A nanobody against Amygdalobacter thioredoxin

The surface this nanobody covered on Amygdalobacter thioredoxin was a helix near the end of the chain and the strand beside it, where hydrophobic side chains lay next to acidic ones. All structures and changes in binding were computed, and none was checked by measurement.

The target sequence: MTKSVEIDNENFQEVVANGTHLIELGGDGCSGCIALKPIVMDLLPKYPDVIYHNVVVTHRTSEICHRYEIDRIPALLVIHNGVLVASVKGFQPAEILDLWLEDVISKLK

The starting nanobody: QVQLQESGGGLVQAGGSLRLSCAASGSIESWVISGWYRQAPGKEREFVAAINRSGRLAYADSVKGRFTISRDNAKNTVYLQMNSLKPEDTAVYYCAVLERGPFYRWYWGQGTQVTVSS

Predicted structure:
């Protein structure tokens, strides 16, 4: 059984170095995070080249938040070939997230 | 610096109509999302309607079929046509734009009051 590599402070830059990554930052006791995840999951099939990561904010992942100045959860980051190209903080309704992802992803071609 | 100025709010009877306008200091065509949010007393601000750069529209379920968002790029203005108004539509309505950048940023107007009486 092959275990997938979860993102943490040590492997983050290597994991996102190539390709287009959508990082959802969340945590325990976060009602907005709970509400956001199914919205993201429903939209991802429209963007088959995007690699999704659900990252729980802990001491093992906190440097990701520091690097991108994320001071509240949930948050979404789009990283393309190791470079942050977009982020939004806070819960996003499905309609806004769809419009936002379309804009971000279409500009990466 | 983006500046947004809403107008068109007021008092209206249930079943009536209002048209809100939002004049922007820059070109709204260049913004990722232009739209409207509202906040009723004691409630959190909620999404109402939005239009993106390609002209795609989005509406909250509570307003679908009653509200129509549009824009006039020549006038840098976003409109919200509100028909069949209900008392539960009473709120301060905010124009909002999402500006593209390394950190996508929302800009907000100061809001215009809409009050729907029964």
């Amino acid at each position: 059984m092959t275990k997938s590599v979860e993102i943490d402070n040590e492997n983050f830059q290597e994991v996102v170095a190539n390709g287009t990554h959508l990082i959802e930052l969340g945590g325990d006791g976060c009602s907005g995070c709970i509400a956001l995840k199914p919205i993201v999951m429903d939209l991802l099939p429209k963007y088959p080249d995007v690699i999704y990561h659900n990252v729980v904010v802990t001491h093992r992942t906190s440097e990701i938040c520091h690097r991108y100045e994320i001071d509240r959860i949930p948050a979404l980051l789009v990283i393309h070939n190791g470079v942050l190209v977009a982020s939004v903080k806070g819960f996003q309704p499905a309609e806004i997230l769809d419009l936002w992802l379309e804009d971000v992803i279409s500009k990466l071609k | 610096q983006v500046q947004l100025q809403e107008s068109g709010g007021g008092l209206v009877q249930a079943g009536g109509s209002l048209r809100l306008s939002c004049a922007a200091s820059g070109s709204i065509e260049s913004w990722v999302i232009s739209g409207w949010y509202r906040q009723a007393p004691g409630k959190e601000r909620e999404f109402v309607a939005a239009i993106n750069r390609s002209g795609r529209l989005a509406y909250a379920d509570s307003v679908k079929g009653r509200f129509t968002i549009s824009r006039d790029n020549a006038k840098n203005t976003v409109y919200l046509q509100m028909n069949s108004l209900k008392p539960e539509d009473t709120a301060v309505y905010y124009c909002a734009v999402l500006e593209r950048g390394p950190f996508y940023r929302w800009y907000w107007g100061q809001g215009t009051q809409v009050t729907v009486s029964s």

Numbering ran sequentially along each chain, with no antibody scheme. At the outset, the binder's Ile33, Phe47 and Trp106 gathered around the target's Ile96, while its Arg53, Arg56 and Arg100 paired with acids on the helix. Every substitution was in the binder, and each mutant was built on the running best and compared with it.

For the first mutant, Ser54→Lys + Phe103→Val, predicted affinity stayed level. Lys54 in CDR2 found no lasting partner. In CDR3, Phe103 had rested on the target's Leu84, which valine only grazed, suggesting that the ring had contributed little.

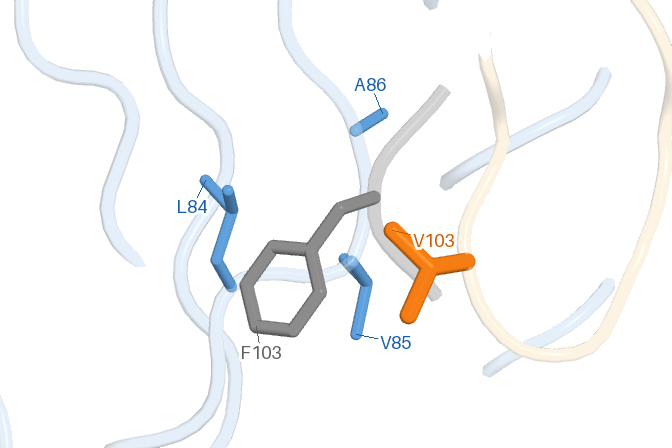
Phe103→Val near target Leu84, Val85 and Ala86, with the old binder laid onto the new pose, the old side chain gray, the new one orange and the target's residues blue. The close-ups each come from a single predicted structure, whose polar contacts are dashed; the text follows the consensus of the predictions, so the two can differ.

Think of Ile33→Arg + Arg56→Leu as a large predicted downgrade to binding. The mutant could not be placed reliably. Ile33 in CDR1 had lain against the target's Ile96 and Leu99, and Arg56 had paired with its Asp98 and Glu102, so either a charge among hydrophobic residues or the lost salt bridges could have been responsible.

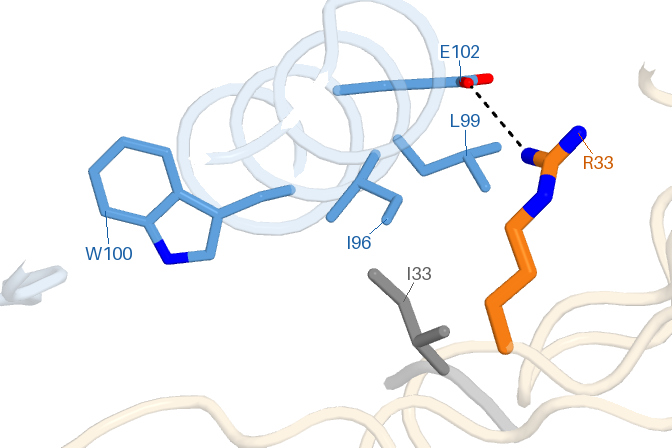
Ile33→Arg with target Ile96, Leu99 and Trp100.

The computed effect of Asn52→Ser was neutral. Serine leaned on the target's Leu99 as asparagine had, so a small polar residue seemed sufficient at this CDR2 position.

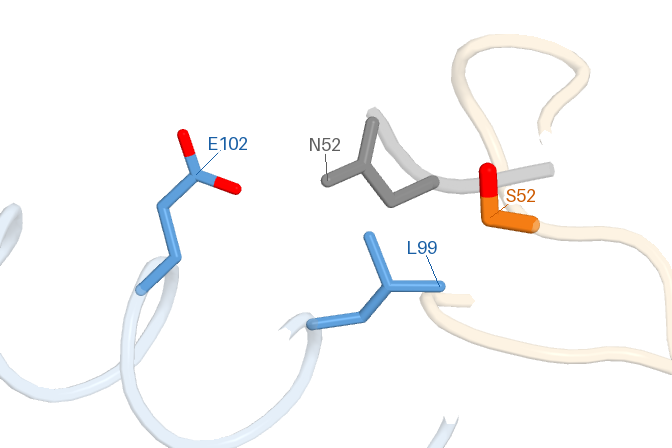
Asn52→Ser with target Leu99 and Glu102.

With Val32→Phe + Phe103→Ile, the modelled grip was about as tight as before. Phe32 in CDR1 kept valine's contact with the target's Asp103 and reached its Trp100, while Ile103 traded the target's Leu84 for Glu69. The binder's Tyr104 also gained a backbone hydrogen bond to target Ser87, with no net benefit.

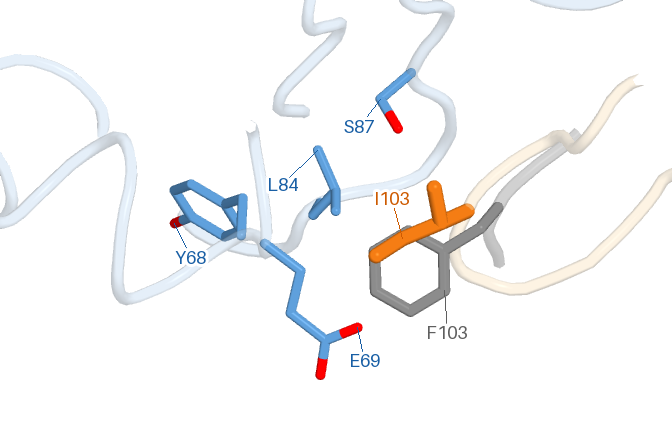
Phe103→Ile with target Glu69, Leu84 and Ser87.

Predicted binding after Asn52→Ile + Ser54→Asn was much weaker, and no trustworthy pose emerged. Ser54 had only brushed the target's Glu102. Branched isoleucine may have fitted poorly against the target's Leu99, where asparagine and serine had both sat, but the two substitutions were not separated.

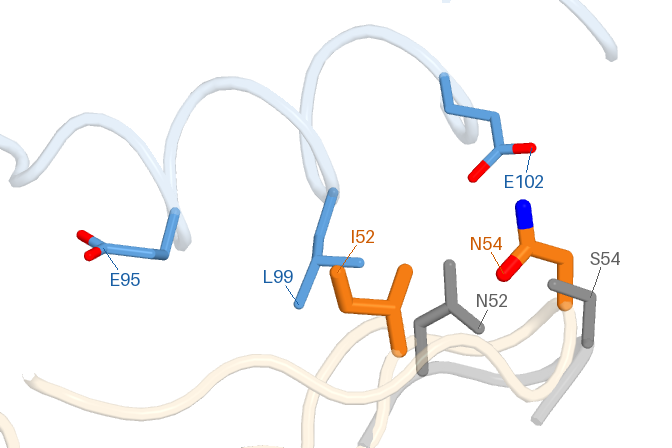
Asn52→Ile + Ser54→Asn, laid onto the earlier design's pose, with target Glu95, Leu99 and Glu102.

Carrying Asn52→Ser + Arg53→Ser, the binder was expected to bind like the running best. Ser52 again met the target's Leu99. Removing Arg53 gave up a salt bridge to the target's Asp103 but also took a positive charge away from its Lys107, and those effects may have cancelled.

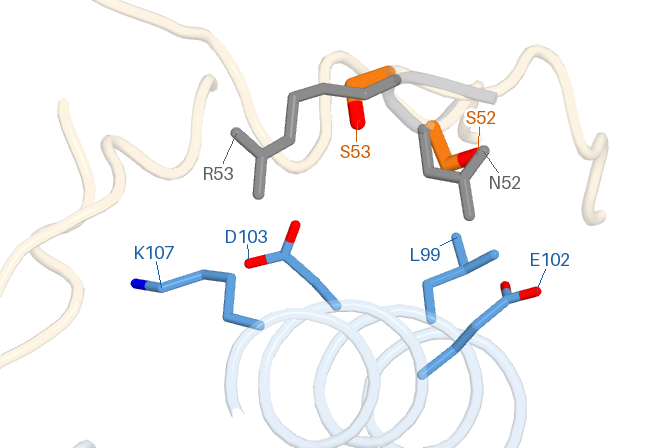
Asn52→Ser + Arg53→Ser with target Leu99, Asp103 and Lys107.

For Pro102→Met + Tyr104→Met, computed affinity held steady. In CDR3, Pro102 had skimmed the target's strand, and Met102 found no steady contact. Tyr104 had touched the target's Ala86, Trp100 and Val104 and hydrogen-bonded to its Asp103. Methionine kept only Trp100, so the other contacts appeared dispensable.

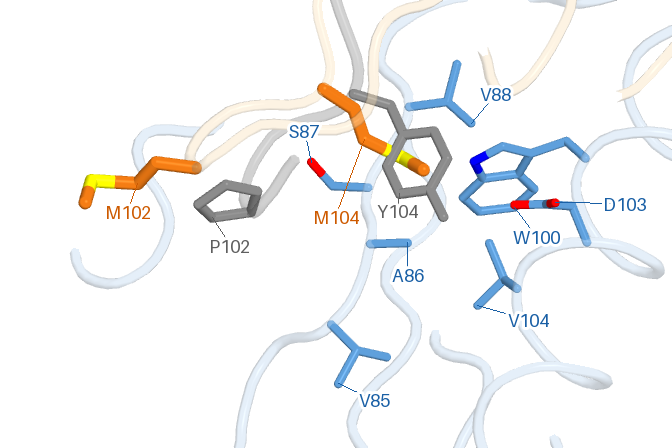
Pro102→Met + Tyr104→Met with target Ala86, Trp100, Asp103 and Val104.

Ile33→Met + Arg53→Tyr amounted to a steep downgrade in predicted binding, leaving the pose uncertain. Since the Arg53 salt bridge had been expendable, the likelier causes were tyrosine's bulk or methionine's failure to match isoleucine against the target's Ile96 and Leu99.

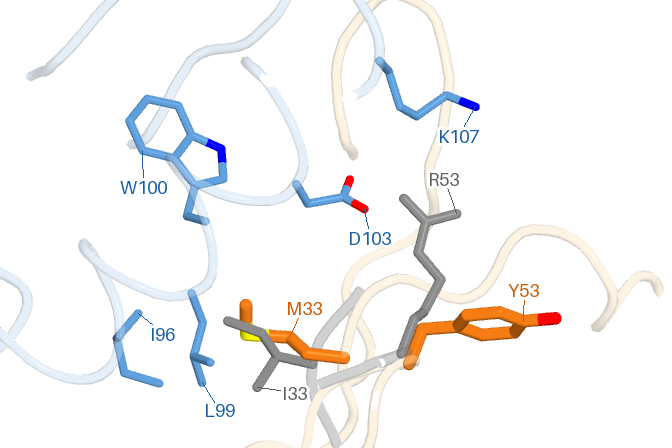
Ile33→Met + Arg53→Tyr with target Ile96, Leu99, Asp103 and Lys107.

The modelled effect of Asn52→Ser + Phe103→Thr was an improvement, and this mutant became the running best. Ser52 stayed on the target's Leu99, while Thr103 left its Leu84 and hydrogen-bonded to Ser87 on the strand. Ser52 alone had been neutral, which pointed to threonine or the combination, though not necessarily to that bond.

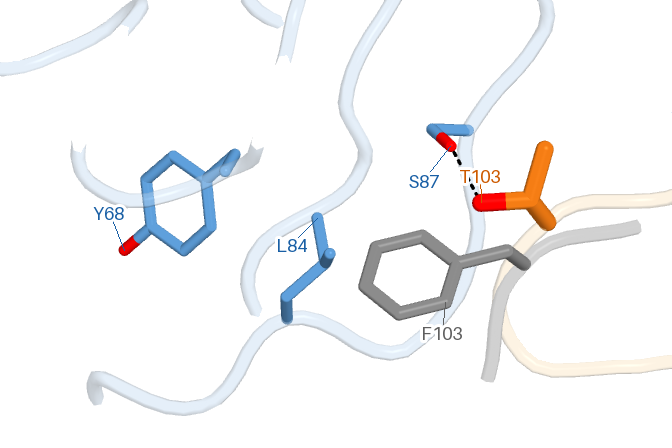
Phe103→Thr with target Tyr68, Leu84 and Ser87.

With Tyr104→Asp, the predicted grip was far tighter, and the substitution was carried forward. Tyrosine had by then been hydrogen-bonding to the target's Asp103 and Lys107, and through its backbone to Ser87. Aspartate kept the backbone bond, settled against the target's Ser87 and Val88, and hydrogen-bonded to its Trp100. The binder's Trp106 also gained a bond to target Gln92. A short carboxylate can accept a bond from tryptophan's ring NH, and it plausibly let CDR3 sit more snugly along the strand.

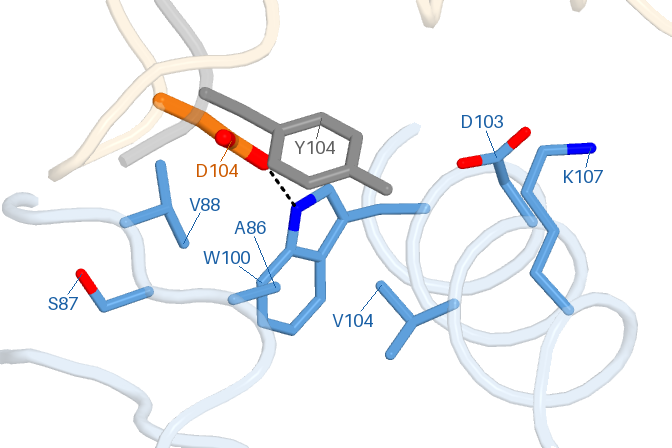
Tyr104→Asp with target Ser87, Val88 and Trp100.

Computed binding after Glu29→Phe + Pro102→Arg was about the same. Position 29 in CDR1 made no steady contact either way. Where proline had grazed the strand, Arg102 formed a salt bridge with the target's Glu69 and a backbone hydrogen bond to its Ser87. The contacts did not explain the absence of a gain.

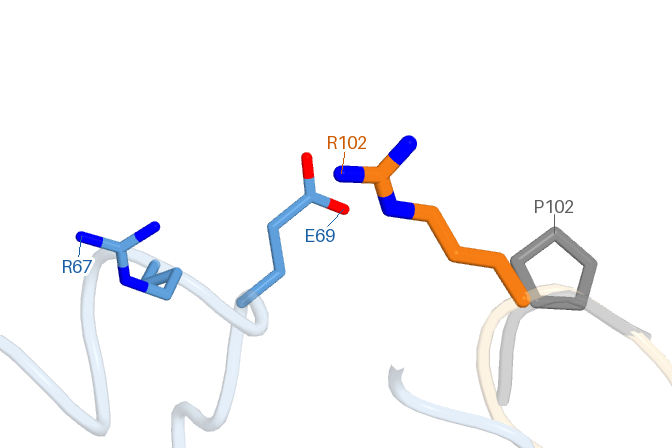
Pro102→Arg with target Arg67 and Glu69.

Carrying Ser54→Phe + Leu98→Pro, the binder was predicted to bind far worse, and its placement became unreliable. Ser54 had lacked a steady partner, and Leu98 in CDR3 had only brushed the target's Trp100. Proline may have distorted the base of that loop, or phenylalanine may have crowded the target's helix.

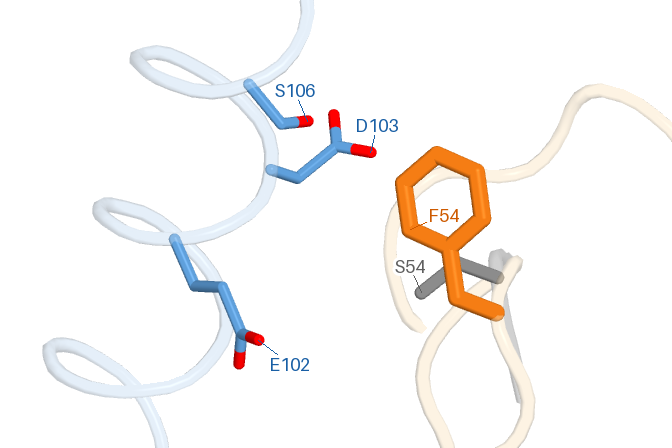
Ser54→Phe with target Glu102, Asp103 and Ser106.

For Ser52→Arg + Arg56→Lys, predicted affinity fell. Arg52 went beyond serine's contact, hydrogen-bonding to the backbone of the target's Leu99 and pairing with its Glu102. Lys56 kept a salt bridge to that same glutamate but sat near the target's Lys46. Crowding or repulsion between like charges may have outweighed the added contacts.

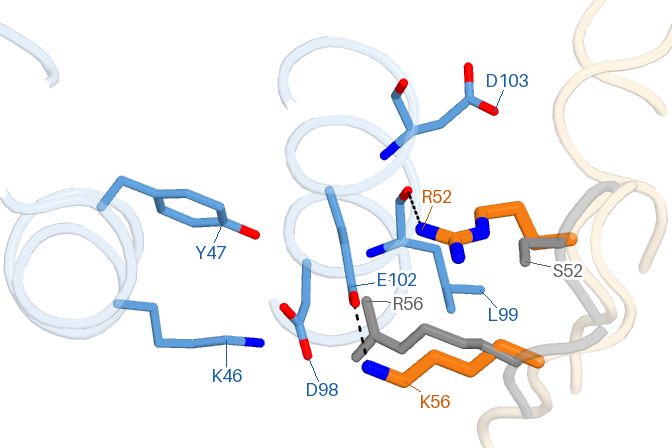
Ser52→Arg + Arg56→Lys with target Lys46, Leu99 and Glu102.

Think of Ile33→Glu + Asp104→Gly as a severe downgrade in the computed binding, with no dependable pose. It put a charge where isoleucine had met the target's Ile96, Leu99 and Trp100, and it removed the carboxylate bonded to that tryptophan. Either could have been costly.

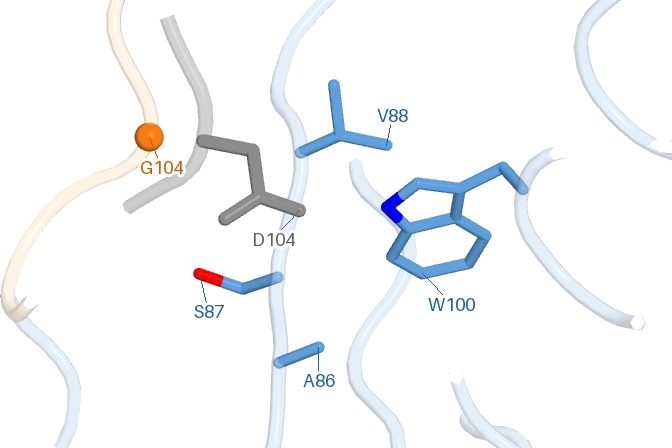
Asp104→Gly, laid onto the earlier design's pose, with target Ser87, Val88 and Trp100.

The predicted effect of Arg100→Ala + Pro102→Ser was a reduction in binding. Alanine gave up the salt bridge from CDR3 to the target's Asp103. Ser102 engaged the strand more than proline had, bonding to the target's Ser87, but the binder's Thr103 and Asp104 lost their own bonds to that serine. The missing charge or the rearranged loop could have accounted for the loss.

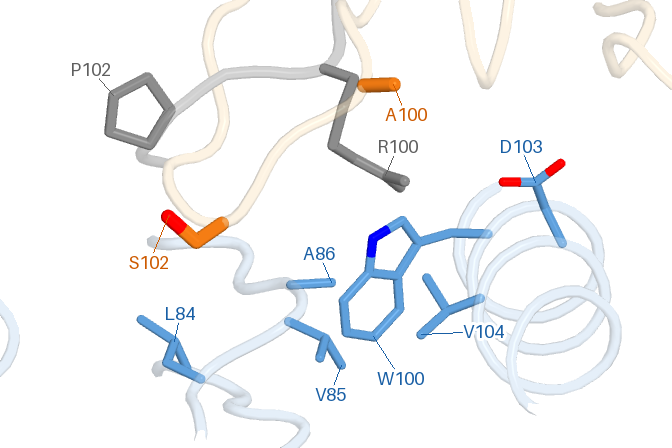
Arg100→Ala + Pro102→Ser with target Leu84, Val85 and Asp103.

With Ala50→Phe + Arg53→Asn, the modelled grip was much looser. Asn53 lost the salt bridge to the target's Asp103. In CDR2, Phe50 pressed on the target's Ile96, which alanine had scarcely reached, while the binder's Phe47 and Ala58 lost contact with target Pro93 and Glu95, respectively. Because serine had earlier been tolerated at 53, I suspected that the ring wedged the surfaces apart.

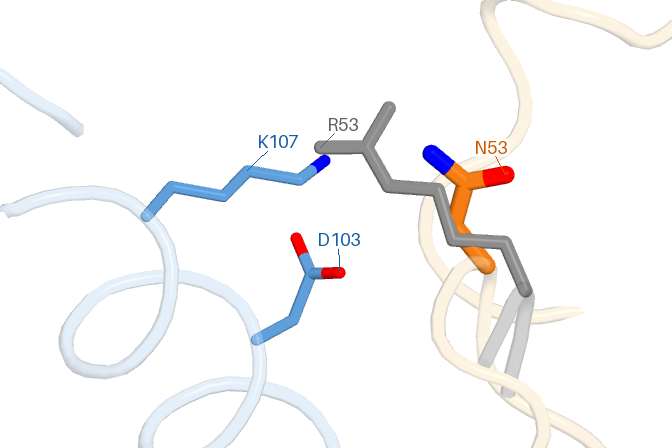
Arg53→Asn with target Asp103 and Lys107.

Predicted binding after Trp31→Ile + Pro102→Arg was stronger, making this the running best. Arg102 again reached the target's Glu69 and Ser87, and now also hydrogen-bonded to the backbone of its Arg67. Position 31 in CDR1 had no steady contact before or after. Since the same arginine had brought no gain alongside Phe29, the credit could not go to it alone.

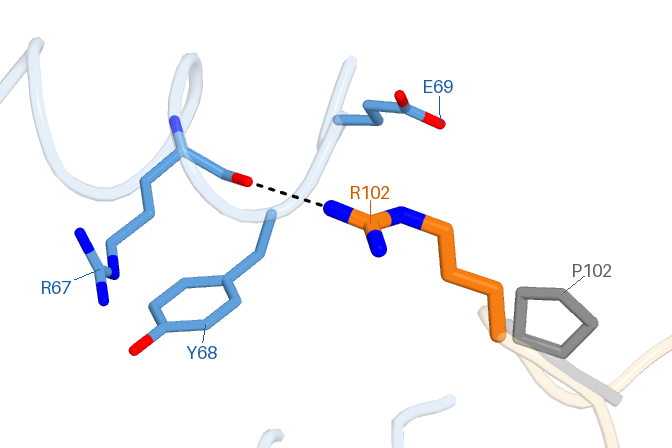
Pro102→Arg with target Arg67, Tyr68 and Glu69.

Carrying Thr103→Ala, the binder was expected to bind much like the running best, which stayed in place. Threonine had hydrogen-bonded to the target's Ser87 and rested on its Lys89, and alanine barely reached either. The hydroxyl therefore seemed unnecessary here, and the earlier gain may have owed more to having a small residue at this position.

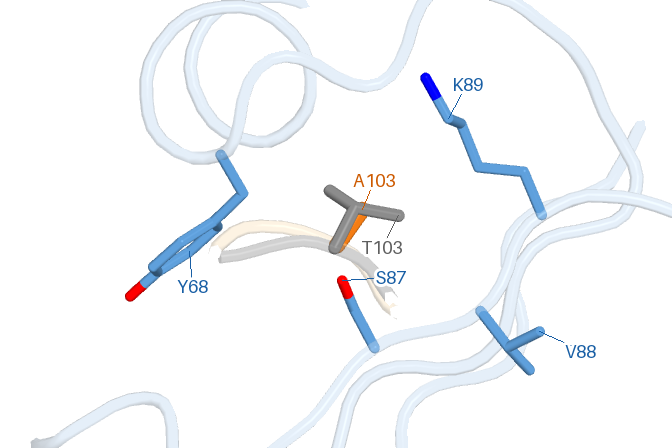
Thr103→Ala with target Ser87, Val88 and Lys89.

The best design overall carried Trp31→Ile + Asn52→Ser + Pro102→Arg + Phe103→Thr + Tyr104→Asp. It was predicted to bind far better than the start, with a confidently modelled interface.

Its sequence: QVQLQESGGGLVQAGGSLRLSCAASGSIESIVISGWYRQAPGKEREFVAAISRSGRLAYADSVKGRFTISRDNAKNTVYLQMNSLKPEDTAVYYCAVLERGRTDRWYWGQGTQVTVSS

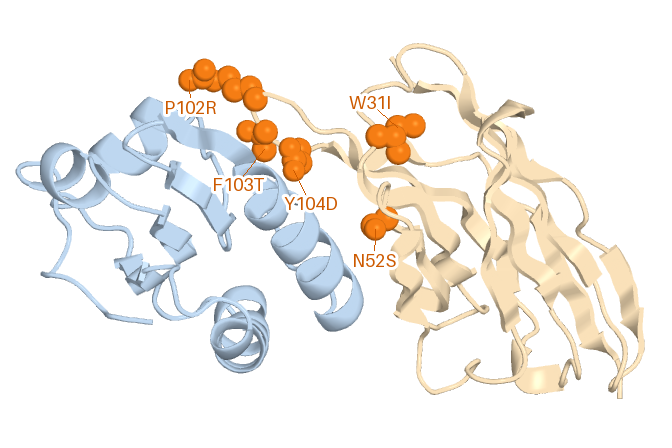
The final complex, with the target pale blue, the binder pale orange and the side chains that differ from the start as orange spheres.

So what did this target want? The predictions favored hydrophobic cover for its Ile96, Leu99 and Trp100, supplied by the binder's Ile33 with help from Phe47 and Trp106, and small residues nearby at binder positions 50 and 52. Along the target's strand they favored a small residue at binder position 103 and, most clearly, aspartate at 104, bonded to target Trp100 and Ser87. Around the edges, the favored design set the binder's Arg56, Arg100 and Arg102 against the target's Glu102, Asp103 and Glu69, respectively, although none was tested alone.

The predictions argued against replacing the binder's Ile33, adding bulk at 50 or 52, putting proline at 98 or removing Arg100, with the caution that each of these came paired with another substitution. Extra contacts did not by themselves mean better predicted binding.